Student: The target is the Mor transcription activator domain-containing protein from Eubacteriales.

Target sequence: MSYVRAEDILPKELIESIQQYVSGESIYIPCKEKKIWGSQTKTKQYYEIRNHEICKKHSIGFSIKKLANEYSLSEKSIQRIIRTTIFTDEAAP

Starting minibinder: SDSLKELIKRVLRNSKDPKVHMAVLDIIYILYRKYAKDEESKKRFRERYEVLFELADEFLKKLKNQ

Modelled complex:
């Protein structure tokens, strides 16, 4: 499982609004989790969402230092999270 | 000009589905890549969309407290 269509998981109103900006193309959301879905604990969901959030904030310019402070993690931990997620998502738009 | 941002805010406030929250963050990044080309526009983009990341932080906090 590599990608999920945005139309399959987002409200139709939001998809219609976004298409003004992306010319009506389907938007594919990367789903590159290594785990096979069956059941996820709330703890695993928390860390997956946290790491995704960290990666996207960094992608739009939040500094490593700010993120480390915000999430109470070391800068090395933030760097590892970003490196791992960016490496997996590098081919995505 | 702000209608997409307000719609995204509503989706984040009303959704309990983690996949929806992650998809919204990916969409914000796609918009960033398309429209924030110089350092000044990148800064304005971060400031404009900061509230959406605050809403995402609230969702994450709820997951931790369950």
């Amino acid at each position: 499982m590599s990608y999920v269509r945005a139309e399959d998981i987002l409200p139709k109103e939001l998809i219609e609004s976004i298409q003004q900006y992306v010319s009506g193309e389907s938007i594919y959301i990367p789903c590159k989790e290594k785990k096979i879905w069956g059941s996820q604990t709330k703890t695993k969901q928390y860390y997956e969402i946290r790491n995704h959030e960290i990666c996207k904030k960094h992608s739009i310019g939040f500094s490593i230092k700010k993120l480390a402070n915000e999430y109470s993690l070391s800068e090395k931990s933030i760097q590892r999270i970003i490196r791992t997620t960016i490496f997996t998502d590098e081919a995505a738009p | 000009s702000d209608s997409l941002k307000e719609l995204i805010k509503r989706v984040l406030r009303n959704s309990k589905d983690p996949k929806v929250h992650m998809a919204v963050l990916d969409i914000i990044y796609i918009l960033y890549r398309k429209y924030a080309k110089d350092e000044e526009s990148k800064k304005r983009f971060r400031e404009r969309y900061e509230v959406l990341f605050e809403l995402a932080d609230e969702f994450l906090k709820k997951l931790k407290n369950q």

None of these binders has been made or tested; structures and outcomes alike are predictions.

Is the binder change K19->I/Y29->E predicted to harm or help the complex?

Tutor: It helps, and this design becomes the incumbent. K19 only grazes target I9, whereas I19 rests against target K34 and W37. E29 keeps the tyrosine's contact with target S59, adding a hydrogen bond to it and a salt bridge to target K56. Either nonpolar packing or charge pairing could explain the gain.

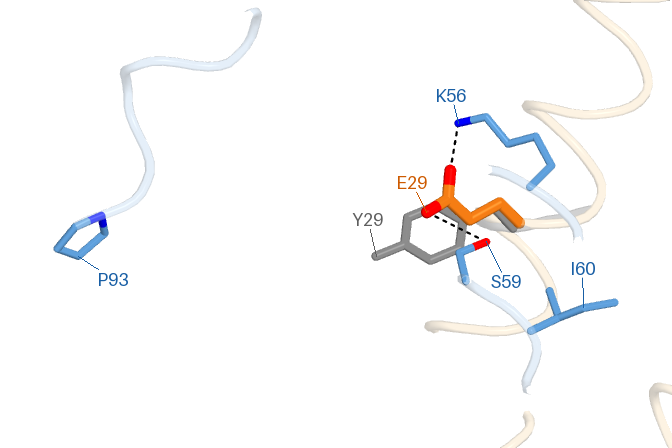
Y29->E near target K56, S59 and I60, with the old side chain gray, the new one orange and target residues blue. Throughout, dashed lines are the polar contacts of just the one model drawn; only those that persist from model to model count as bonds in the text.

Student: Does M22->F/L60->I bind more tightly than the incumbent in the predictions?

Tutor: No, far less tightly. F22 keeps methionine's neighbours but loses the backbone hydrogen bond to target H52, and the new isoleucine no longer reaches target R50. Both remain hydrophobic, so shape may be the problem.

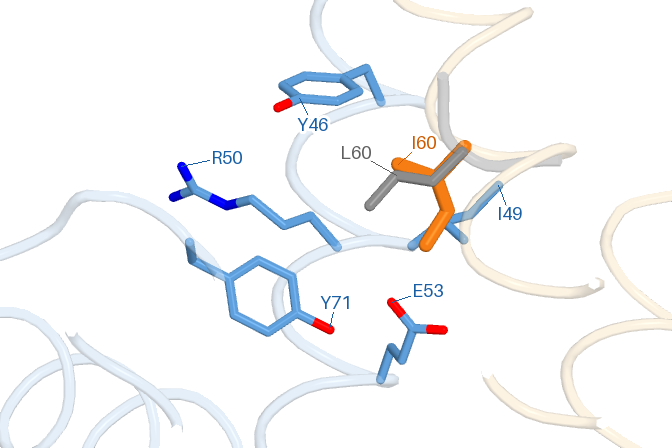
L60->I among target Y46, I49, R50 and E53.

Student: How would you characterise the outcome of V24->F/K64->W?

Tutor: Impaired predicted binding. F24 meets target L10 and L14, where valine only brushes L10, and W64 stays against target Y46. Binder I19 loses target K34, but the contacts don't clearly explain the decline.

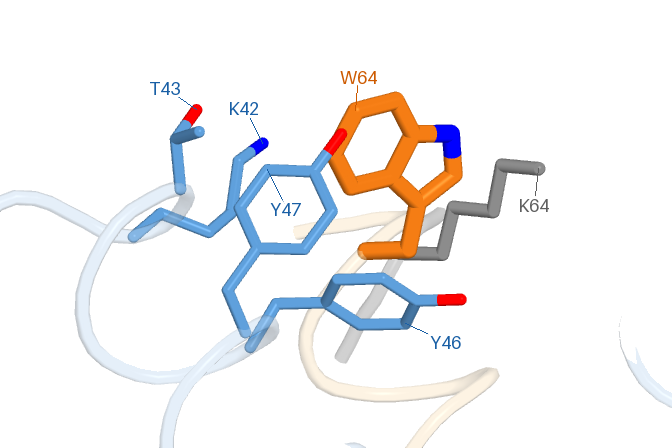
K64->W beside target K42, Y46 and Y47.

Student: Is V20->L/D26->I harmful or helpful?

Tutor: Very harmful in the prediction, which finds no reliable placement for the binder. In the incumbent, V20 hardly engages the target, while D26 hydrogen-bonds to target H52 and pairs with target K56. Isoleucine's side chain can do neither, a plausible cause.

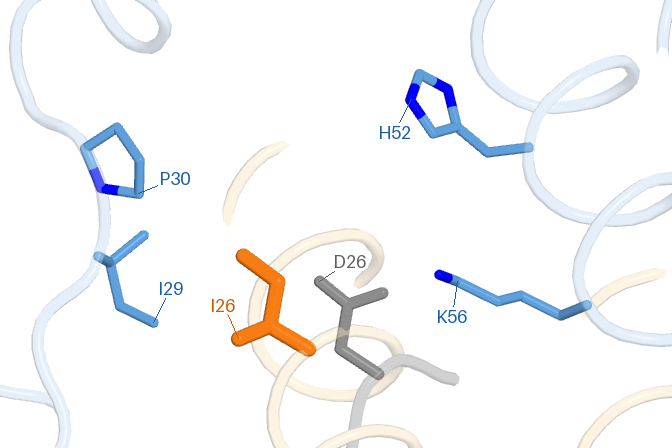
D26->I with target I29, P30, H52 and K56.

Student: Is F53->Q/K64->Y expected to bind more tightly?

Tutor: No, much less tightly, and its docking is too uncertain to read new contacts. Binder F53 normally lies against target K57 and I60, and binder K64 against target Y46. Polar glutamine may replace that ring poorly.

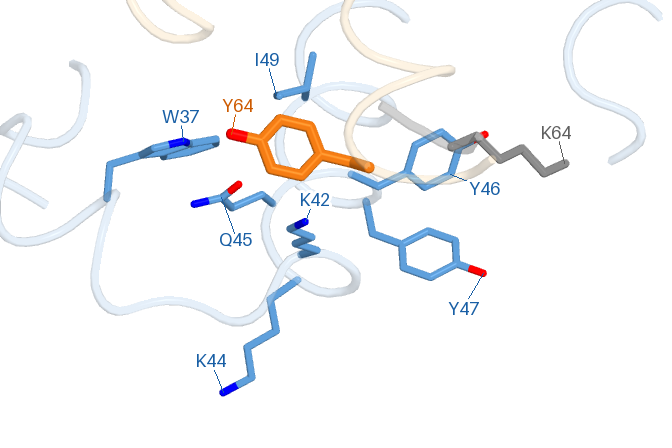
K64->Y, laid onto the earlier design's pose, near target K42, Q45 and Y46.

Student: What is the outcome of S1->F/D57->R?

Tutor: Weaker computed binding. F1 trades one of serine's hydrogen bonds to target Y21 for packing. R57 reaches target E70 and Y71 but gives up aspartate's salt bridge to target K57. Those losses may outweigh relieving the repulsion from target E53 and E70.

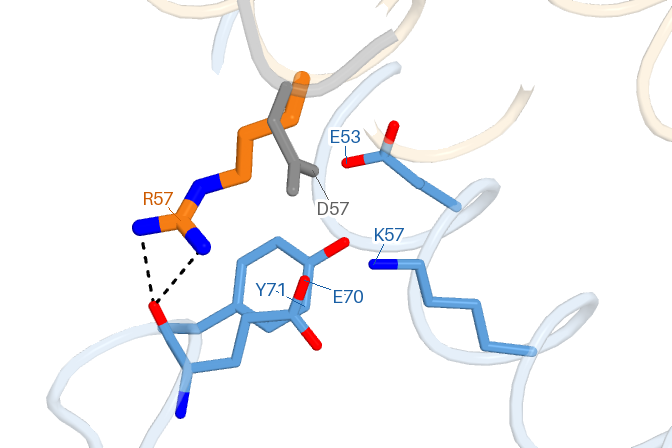
D57->R among target E53, K57, E70 and Y71.

Student: Does K34->Y/L63->V harm or help?

Tutor: It is predicted to harm greatly, leaving no dependable pose. In the incumbent, binder K34 hydrogen-bonds to the backbone of target Y21, and binder L63 touches target I49. A bulky ring or a shorter side chain might disrupt these.

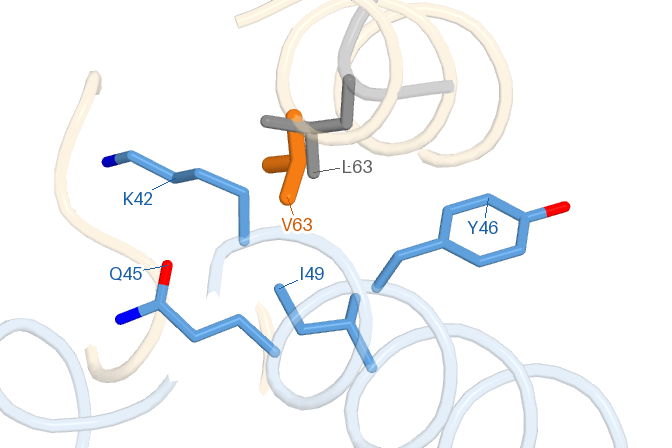
L63->V near target Q45, Y46 and I49.

Student: Does I19->Y/A56->F tighten predicted binding?

Tutor: No, it loosens it. Position 19 leaves target K34 and W37 for I9 and C31, while F56 adds target I49 to alanine's contact with E53. Leaving W37 may cost more than the new contacts return.

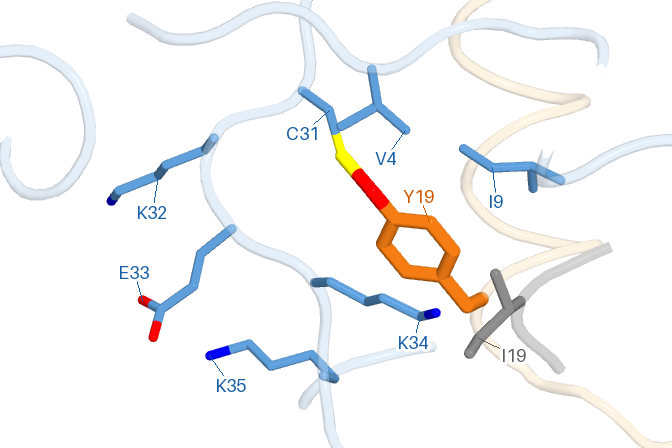
I19->Y near target I9, C31 and K34.

Student: Characterise the outcome of M22->R/L63->M.

Tutor: Impaired binding, as modelled. R22 gains a salt bridge to target D89 but loses target W37, I49 and the backbone bond to H52. M63 spreads from target I49 onto Q45 and Y46. The charge pair seems a poor trade for methionine's packing.

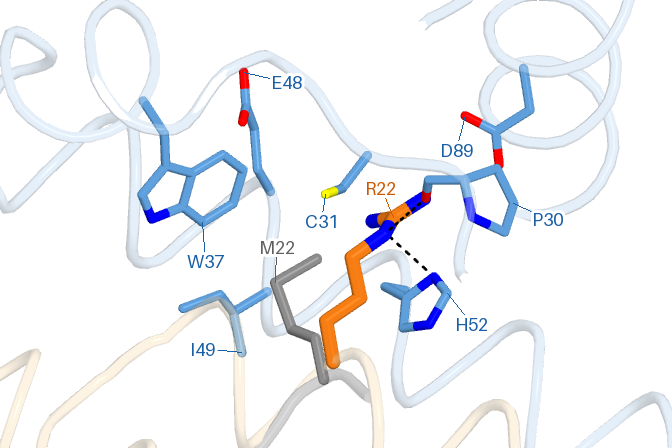
M22->R with target W37, I49, H52 and D89.

Student: Is V20->F/R46->Y harmful or helpful?

Tutor: Strongly harmful to predicted binding. F20 presses on target I9 and L10, which valine only skims. Binder Y46 retains arginine's bond to the backbone of target I60 but loses target G61. Polar links to target Y21, K34 and H52 also go, suggesting the rings unsettle the wider fit.

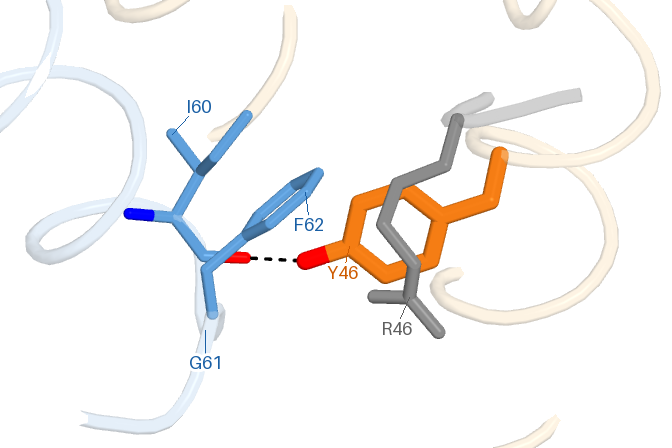
R46->Y beside target I60, G61 and F62.

Student: Should F53->A/A56->V bind more tightly than the incumbent?

Tutor: No, less tightly, by prediction. A53 loses the ring's packing against target K57 and I60, while V56 still meets target E53. Binder Y49 takes over the ring's contacts, perhaps compensating in part.

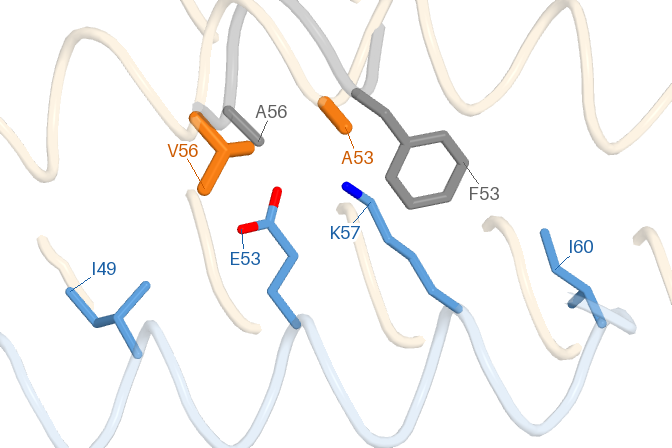
F53->A/A56->V with target I49, E53, K57 and I60.

Student: How does I8->F/Y32->F fare?

Tutor: Predicted binding improves, and both changes carry forward. I8 scarcely reaches target L14, whereas F8 covers target L14 and I18, plausibly filling a hydrophobic gap. F32 stays on target I60 without tyrosine's hydrogen bond. Binder K34 also gains a salt bridge to target E25 as binder D17 loses one to target K34, so the credit is hard to assign.

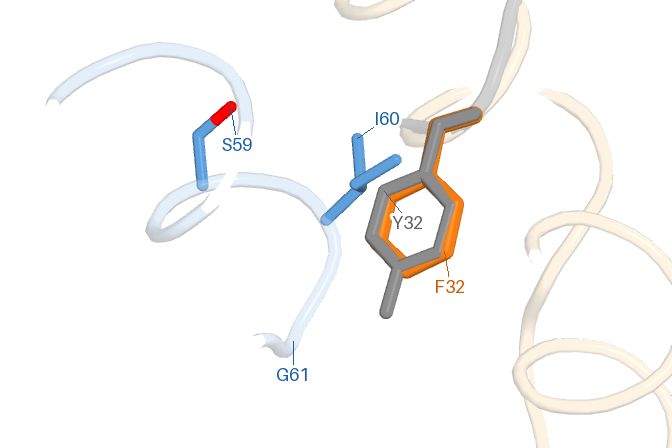
Y32->F beside target S59, I60 and G61.

Student: Does Y35->L/L55->I harm or help?

Tutor: It helps in the predictions, giving a new incumbent. L35 still leans on target Y21, though tyrosine's bond to that backbone is gone. Position 55 has no stable target contact either way. Binder M22 gains target I49, and binder A23 swaps target I29 for L10, so the benefit may be indirect.

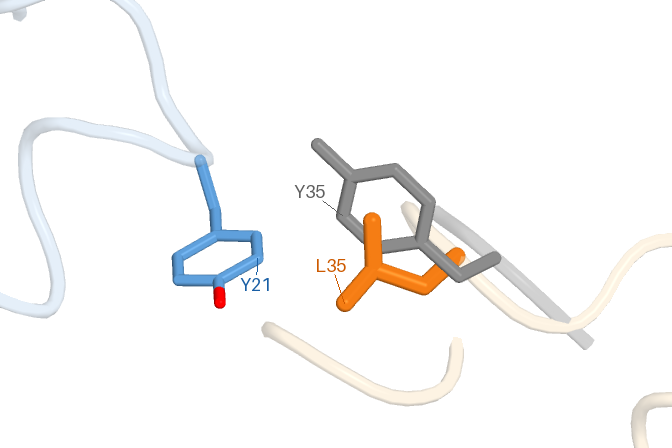
Y35->L beside target Y21.

Student: Is L4->F/I30->V predicted to bind more tightly?

Tutor: No, far less tightly. F4 extends from target Y21 onto S17 and I18, while V30 loses a faint contact with target I27. Binder M22 slips off target I49. The larger ring might displace the binder, but this round doesn't isolate it.

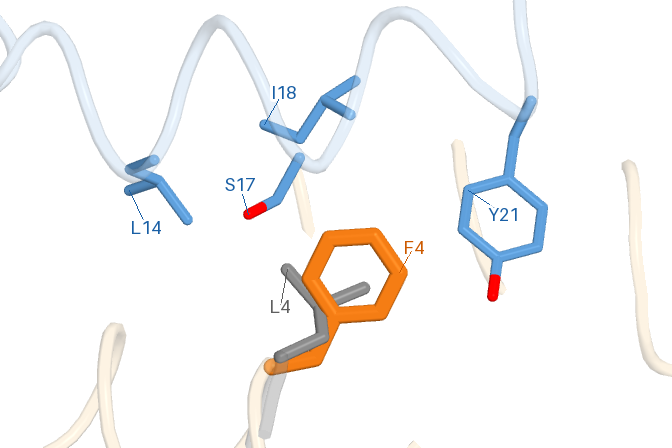
L4->F near target S17, I18 and Y21.

Student: How would you describe the outcome of I27->V/F32->T?

Tutor: Severely impaired predicted binding, with a shifted pose. V27 exchanges target I18 for I29, T32 loses target I60, and binder P18 and M22 leave target W37. The larger hydrophobic side chains probably help seat this helix.

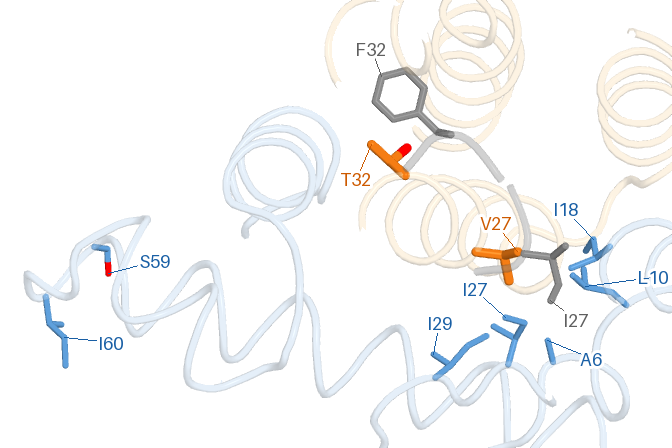
I27->V/F32->T with target I18, I27, I29 and I60.

Student: Is L31->I/L60->F harmful or helpful?

Tutor: Very harmful, as computed. I31 firms up a marginal contact with target Y21, but F60 gives up target Y46 and R50 while gaining E53. Both replacements of binder L60 lose R50, hinting that leucine fits best, though neither comes alone.

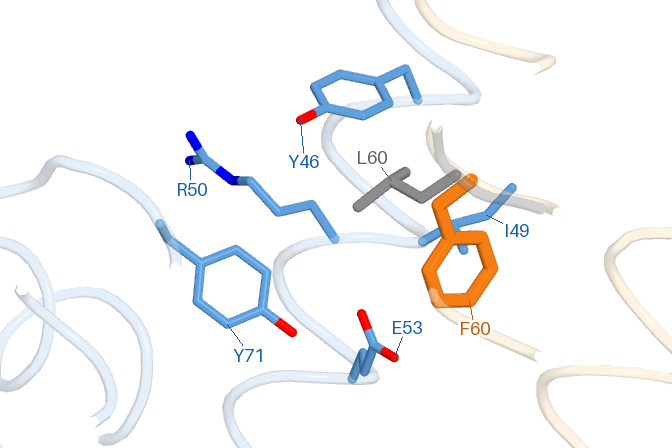
L60->F among target Y46, I49, R50 and E53.

Student: Does L4->F/D26->N give tighter modelled binding?

Tutor: No, much weaker. F4 moves from target Y21 to S17 and I18. N26 hydrogen-bonds to target H52 and K56 but lacks aspartate's salt bridge and its contact with target I29. The charge may matter, although F4 also appears in an earlier large setback.

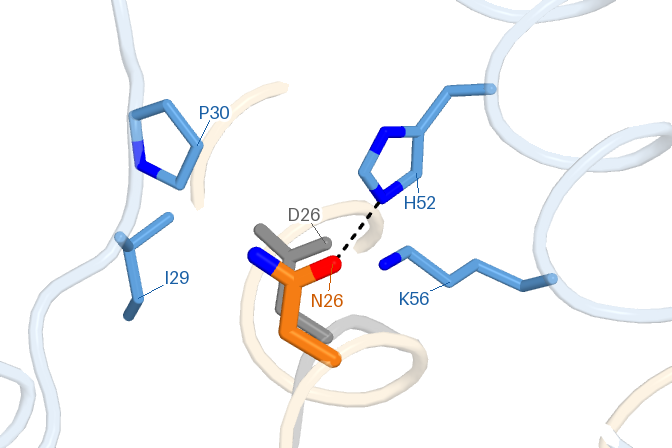
D26->N with target I29, H52 and K56.

Student: Characterise the outcome of S1->M/R46->F.

Tutor: Greatly impaired predicted binding. M1 loses serine's backbone hydrogen bond to target Y21. F46 touches only target F62, abandoning arginine's packing on target I60 and G61 and its bond to the I60 backbone. Nonpolar side chains may suit these sites poorly.

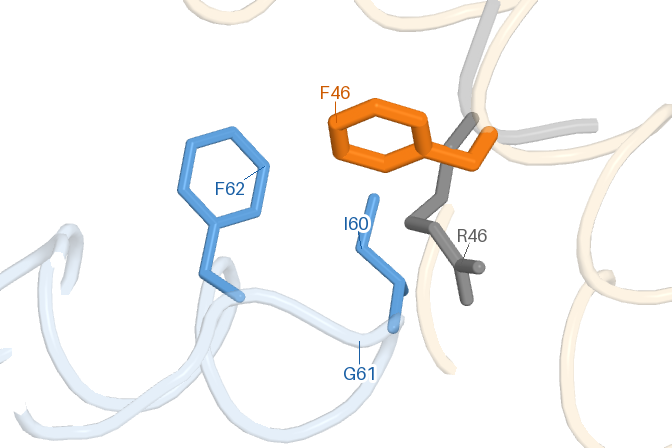
R46->F beside target I60, G61 and F62.

Student: Which design is best overall?

Tutor: The one carrying I8->F/K19->I/Y29->E/Y32->F/Y35->L/L55->I. Its predicted binding is far better than the start's, and its interface is confidently modelled.

Final sequence: SDSLKELFKRVLRNSKDPIVHMAVLDIIEILFRKLAKDEESKKRFRERYEVLFEIADEFLKKLKNQ

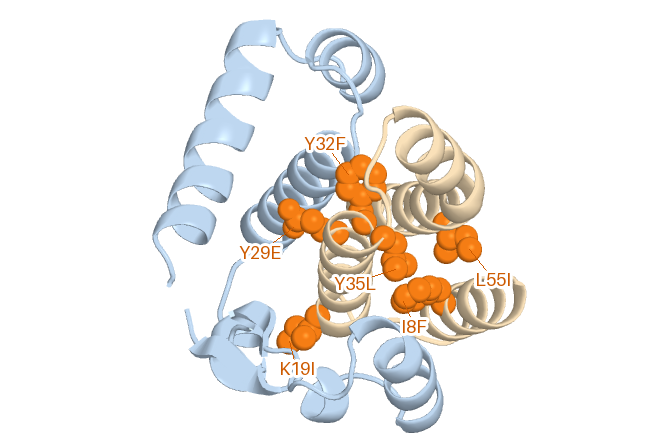
The final complex, with the target pale blue, the binder pale orange and side chains that differ from the start as orange spheres.

Student: What does this target want from a binder?

Tutor: The changes come in pairs, so individual preferences are inferences. The predictions favor hydrophobic side chains of the right shape: binder F8 and I27 against target I18, binder L4 and L35 against target Y21, binder I19 and M22 against target W37, binder F32 and F53 against target I60, and binder L60 among target Y46, I49 and R50.

They also favor acids at binder positions 26 and 29 facing target K56, another at 57 facing target K57, and binder S1 and R46 for hydrogen bonds to target Y21 and I60. They disfavor removing the charge at binder position 26, shrinking 27, 32 or 53, and placing aromatic rings at 4, 22, 46 or 60. Extra bulk looks most promising where it fills a gap and leaves the neighbouring contacts intact.